Mutating a nanobody against an Aerococcus cold-shock protein

The starting design was a 126-residue nanobody, modelled with its CDR3 running alongside a strand of the target, a cold-shock DNA-binding domain protein from Aerococcus. All structures and binding effects here were computed, and only experiments could confirm them.

Target sequence: MYQGILKSYDEKRGYGFIQVLHPYFEKEVFIHRTALQAADYEKMLVNDLLAFEIAWGQRGPQAVNVQ

Starting nanobody: QVQLVESGGGSVQAGGSLRLSCAASGNISTIRVWGWFRQAPGKEREGVAALLLASGKTYYADSVKGRFTVSLDNAKNTVYLQMNSLKPEDTALYYCAALALNLSAPSGIQSLDTYWGQGTQVTVSA

Numbering is sequential along each chain and follows no antibody scheme. Binder residues G108, Q110 and L112 made backbone hydrogen bonds with target E11, Y9 and K7, respectively. Binder V33 and L99 covered target I5, CDR2 lay against target Q3, L21 and L49, and the framework met target L21 and H22.

The first mutant, S111W in CDR3, left predicted binding essentially unchanged. Serine had only grazed target K7, S8 and V46, while tryptophan rested on S8. The large ring apparently found little worth covering, and the starting sequence remained the working design.

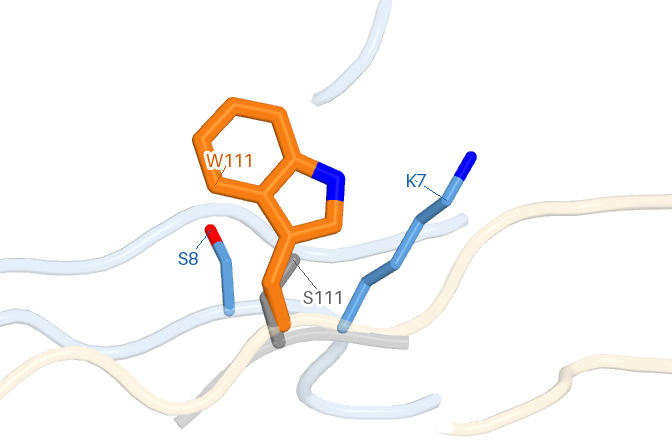
S111W beside target K7 and S8, with the old side chain gray, the new one orange and target residues blue. These views use one predicted model apiece and draw its polar contacts as dashes; a bond that most other predictions lack is treated as absent in the text.

With L99Y and Q110T together in CDR3, predicted binding was improved. Leucine had touched only target I5, whereas the longer tyrosine also reached K7 and Q19. Threonine kept the backbone bond to target Y9 and the contact with V46, but gave up glutamine's hydrogen bond to the M44 backbone. Elsewhere, binder K57 gained a salt bridge with target D48. The ring's broader coverage may have helped, though neither mutation was tested alone. Both entered the working design.

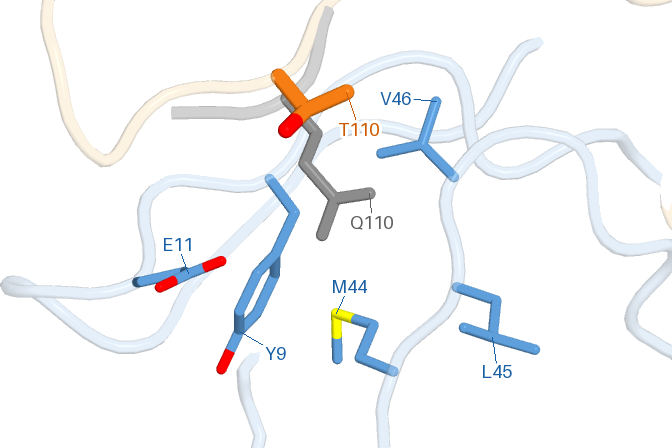
Q110T with target Y9, E11, M44, L45 and V46.

Combining Y59R in CDR2 with T114V in CDR3 gave a mutant expected to be a much weaker binder. Tyrosine had spanned target Q3, L21 and L49, and arginine retained only L49. Valine, shaped like threonine but lacking its hydroxyl, lost the hydrogen bond to target K7. Framework bonds to target H22 and Y24 also disappeared. Either mutation could have been responsible, and neither was kept.

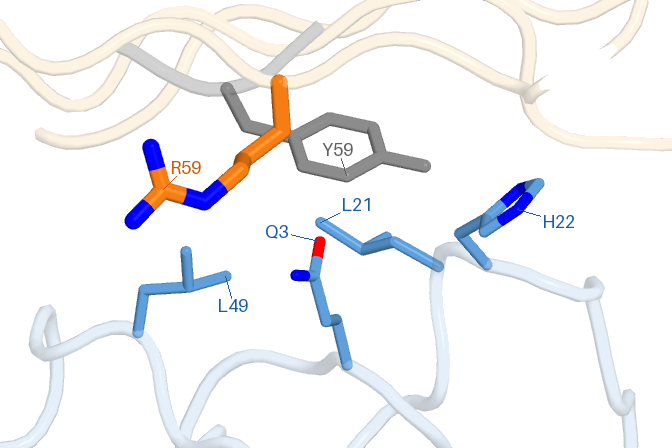
Y59R with target Q3, L21, H22 and L49.

Y59L alone was predicted to bind about as well as the working design. Leucine held on to target Q3 and L21 and exchanged L49 for H22. Binder L52 picked up target I5, while some framework contacts were lost. An aromatic ring therefore seemed dispensable here, but with no net gain the tyrosine stayed.

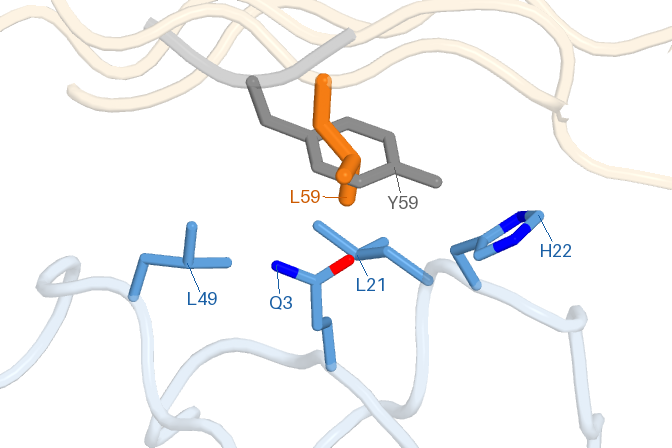
Y59L with target Q3, L21, H22 and L49.

When Y59R was paired with G108V in CDR3, predicted binding was greatly reduced. The mutant could not be placed reliably on the target, so there were no new contacts to compare with the tyrosine's packing or the glycine's backbone bond to target E11. A second large drop involving Y59R cast suspicion on the arginine without isolating it. The pair was dropped.

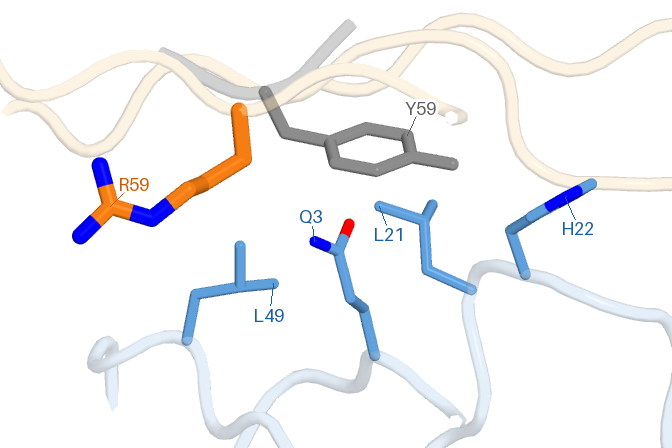
The Y59R site and target Q3, L21, H22 and L49.

V33I in CDR1 and K57R in CDR2 made no appreciable difference to predicted binding. Isoleucine sat on target I5 and N47 as valine had, and arginine preserved the salt bridge to target D48 while adding contact with L49. Binder L112 lost its packing against target K7. These similar side chains seemed to do much the same job as the originals, and were not adopted.

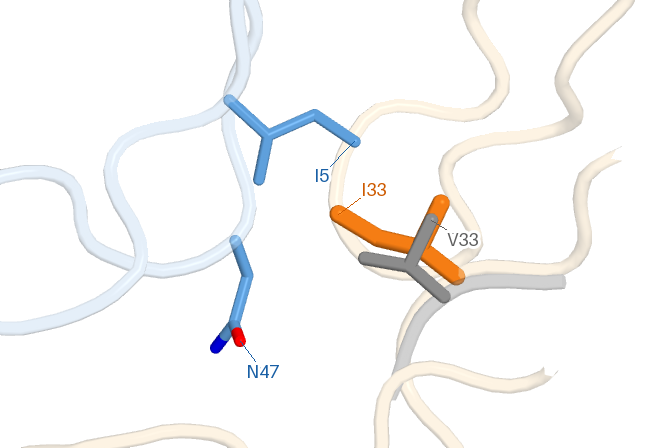
V33I beside target I5 and N47.

The V33L mutant was predicted to bind worse. Leucine still met target I5 but no longer N47, and binder F37 and R45 let go of target Y24, although binder E44 gained contact there. Valine and isoleucine both branch next to the backbone, so that shape may have fitted this spot better than leucine's. Valine was retained.

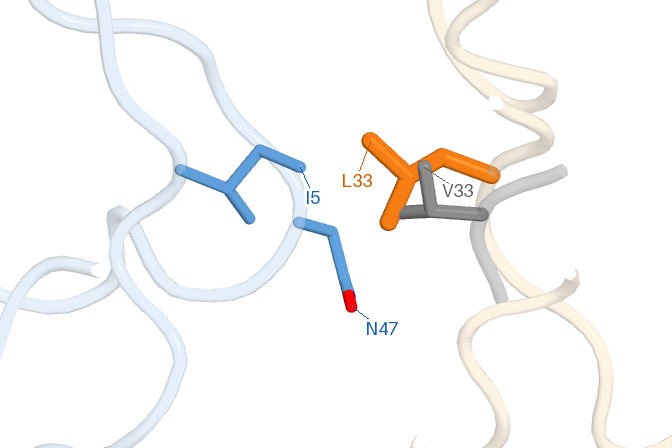
V33L beside target I5 and N47.

T114W sharply reduced predicted binding. Threonine's hydrogen bond to target K7 gave way to a hydrogen bond and packing with target Q19, and the whole nanobody shifted. New contacts formed, including binder F37 against target F25, but CDR1 came away from target I5 and N47. Making room for the bulky ring probably cost more than the new contacts returned, and T114 stayed.

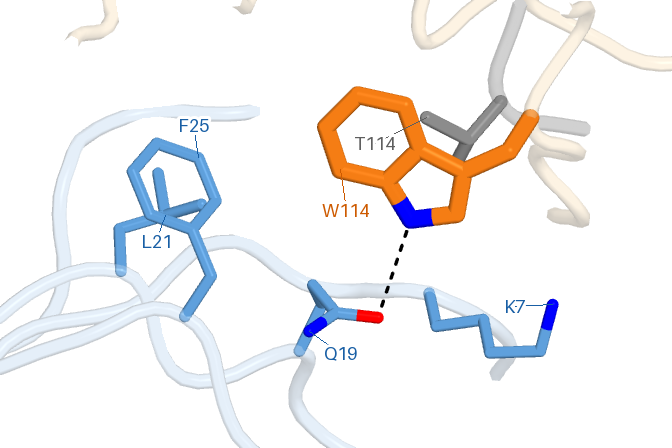
T114W with target K7, Q19, L21 and F25.

Predicted binding was effectively unchanged by I109V plus T110Q, which restored the original glutamine. Valine lay against target D10 just as isoleucine had, and glutamine matched threonine's backbone bond to target Y9 and contact with V46. This mutant was not carried forward, but it suggested that the earlier improvement owed more to Y99 than to T110.

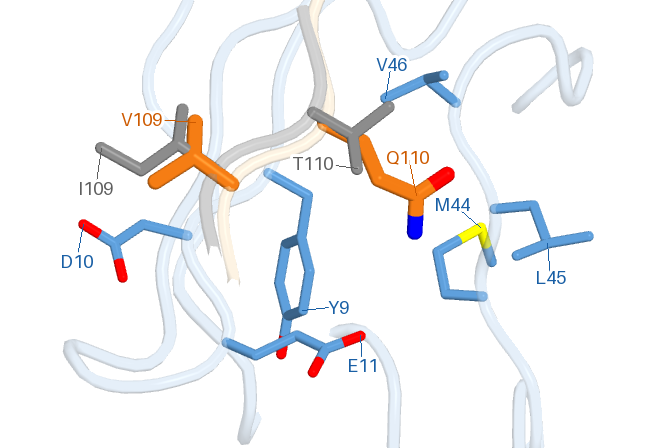
T110Q and I109V with target Y9, D10, E11 and M44 through V46.

A CDR1 mutant carrying R32Y and V33F was expected to be a weaker binder. Tyrosine took over arginine's contact with target N47, and phenylalanine spread beyond I5 and N47 to V46 and D48. However, binder Y99 and L112 both stopped packing against target K7. The added bulk may have disturbed the seating of CDR3, and the working design was left alone.

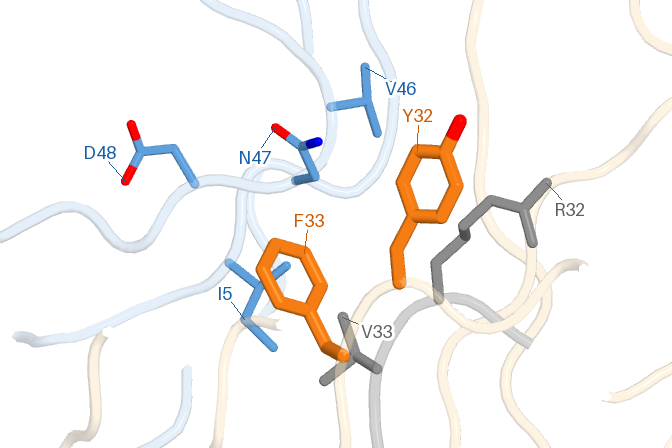
V33F and R32Y with target I5, V46, N47 and D48.

The combination of L52R in CDR2 with Y99L and I109L in CDR3 was predicted to bind far worse. At position 52, arginine touched target L49 but lost leucine's contact with D48, forming no salt bridge despite the opposite charge. L99 kept target I5 and gave up K7 and Q19, while position 109 still met target D10. Removing the tyrosine plausibly contributed, though the effects could not be separated. None of the three was kept.

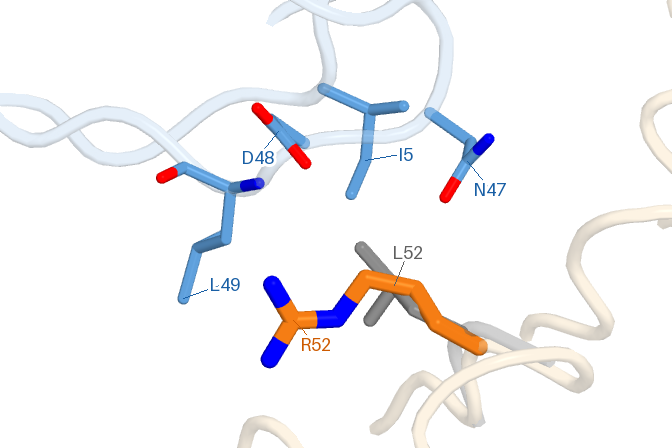
L52R with target I5, N47, D48 and L49.

Y59D, I109V and T110R together improved predicted binding. Aspartate lost tyrosine's contact with target L21 but kept Q3 and L49 and hydrogen bonded to H22, a natural partner for a carboxylate. Arginine preserved the backbone bond to target Y9 and traded contact with V46 for a salt bridge to D48. Valine stayed on target D10. The new polar pairings were the likeliest explanation, even as CDR1 lost contact with target N47, but neither was isolated. All three mutations joined the working design.

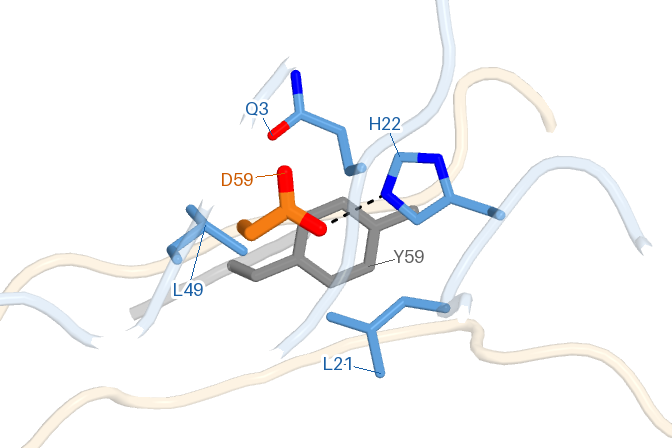
Y59D with target Q3, L21, H22 and L49.

Predicted binding was reduced for the CDR3 mutant G108L, R110S and S111T. The backbone bonds to target E11 and Y9 survived, and the new side chains settled against target E11, V46 and S8, respectively. Serine, short and neutral, could not replace the salt bridge to target D48, and binder Y99 lost a hydrogen bond to target Q19. The extra packing apparently did not compensate, and the mutations were discarded.

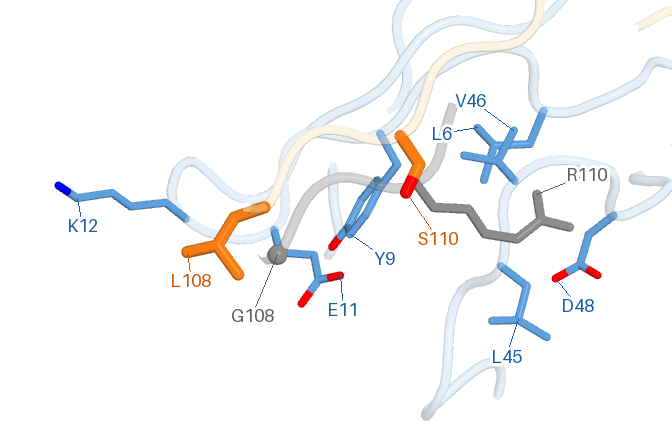
R110S and G108L with target residues including Y9, E11, V46 and D48.

L52Y by itself gave an expected weaker binder. Leucine had been resting on target N47 and L49, while tyrosine touched I5, D48 and L49. The contacts did not clearly explain the decline, although a rigid ring may have fitted this space poorly. The working design kept its leucine.

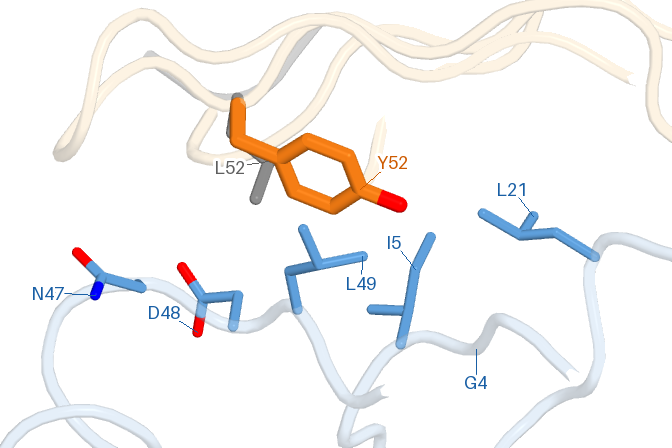
L52Y with target residues including I5, N47, D48 and L49.

With L112S in CDR3, predicted binding stayed about level. The backbone bond to target K7 persisted, and serine added a hydrogen bond to target N47. CDR1 regained contact with that asparagine, while binder R110 lost its salt bridge to target D48. Gains and losses may have cancelled, with the backbone mattering more than the side chain at position 112. The mutation was not taken up.

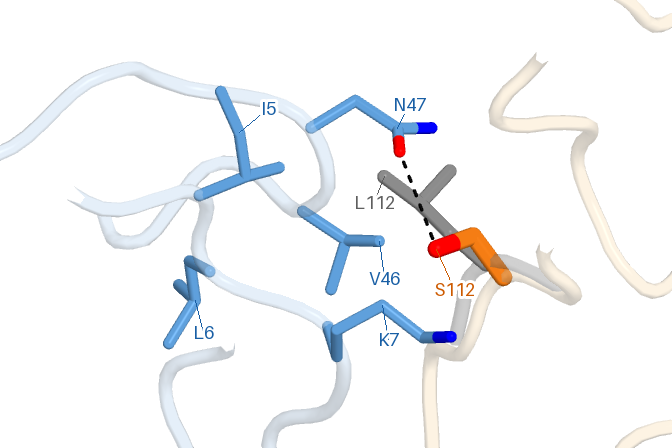
L112S with target I5, L6, K7, V46 and N47.

The mutant with S55P in CDR2 and V109G in CDR3 was predicted to bind worse. Proline lost serine's hydrogen bond to target N47, and glycine only brushed target Y9 through E11, where valine had leaned on D10. Each mutation removed an interaction and could also have altered loop flexibility, so the cause remained ambiguous. Both were set aside.

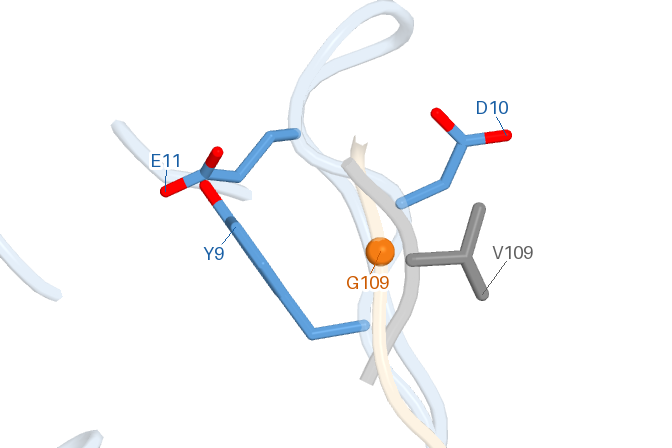
V109G beside target Y9, D10 and E11.

L52E alone was expected to make a stronger binder. Where leucine had simply lain against target N47 and L49, glutamate packed against D48 and L49 and hydrogen bonded to their backbone. Its charge sat close to that of target D48, which would normally be unfavorable. The backbone bonds probably outweighed the repulsion, perhaps helped by binder R32 and R110 lying near the same aspartate. This mutation was kept.

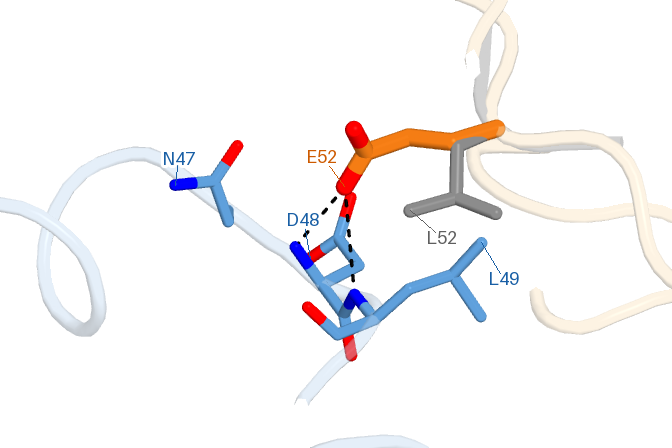
L52E beside target N47, D48 and L49.

The best design overall thus carried L52E, Y59D, L99Y, I109V and Q110R. It was predicted to bind far better than the start, with moderate confidence in the modelled interface.

Final nanobody: QVQLVESGGGSVQAGGSLRLSCAASGNISTIRVWGWFRQAPGKEREGVAALELASGKTDYADSVKGRFTVSLDNAKNTVYLQMNSLKPEDTALYYCAAYALNLSAPSGVRSLDTYWGQGTQVTVSA

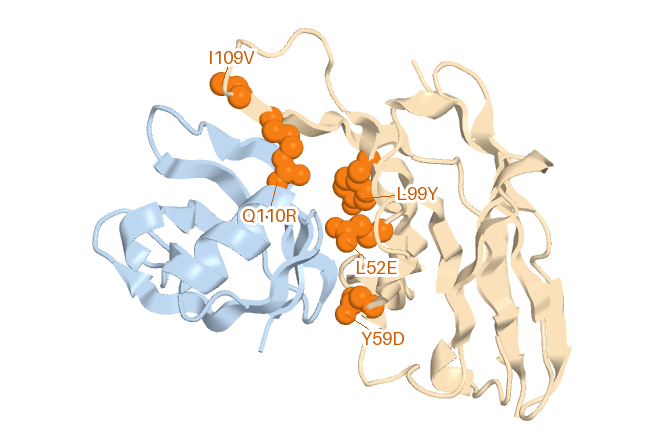
The final complex, with the target pale blue, the binder pale orange and side chains that differ from the start as orange spheres.

For this target, the predictions favored a binder anchored by backbone hydrogen bonds, from positions 108, 110 and 112 to target E11, Y9 and K7, and from framework G47 to target L21. Around target I5, they favored valine or isoleucine at binder position 33 and tyrosine at 99, with a small hydrogen-bonding threonine at 114 facing target K7. The best-supported gain came from glutamate at 52, bonding to the backbone of target D48 and L49. Aspartate at 59 facing target H22 and arginine at 110 facing target D48 were favored as part of a combination. Either valine or isoleucine served at 109, and positions 111 and 112 tolerated very different side chains.

The predictions argued against leucine at binder position 33, tyrosine at 52 and tryptophan at 114. Less certainly, because other mutations came with them, they also disfavored arginine at 52 or 59, phenylalanine at 33, proline at 55, glycine at 109 and valine at 114. Well-placed polar partners generally did more for predicted binding than added bulk.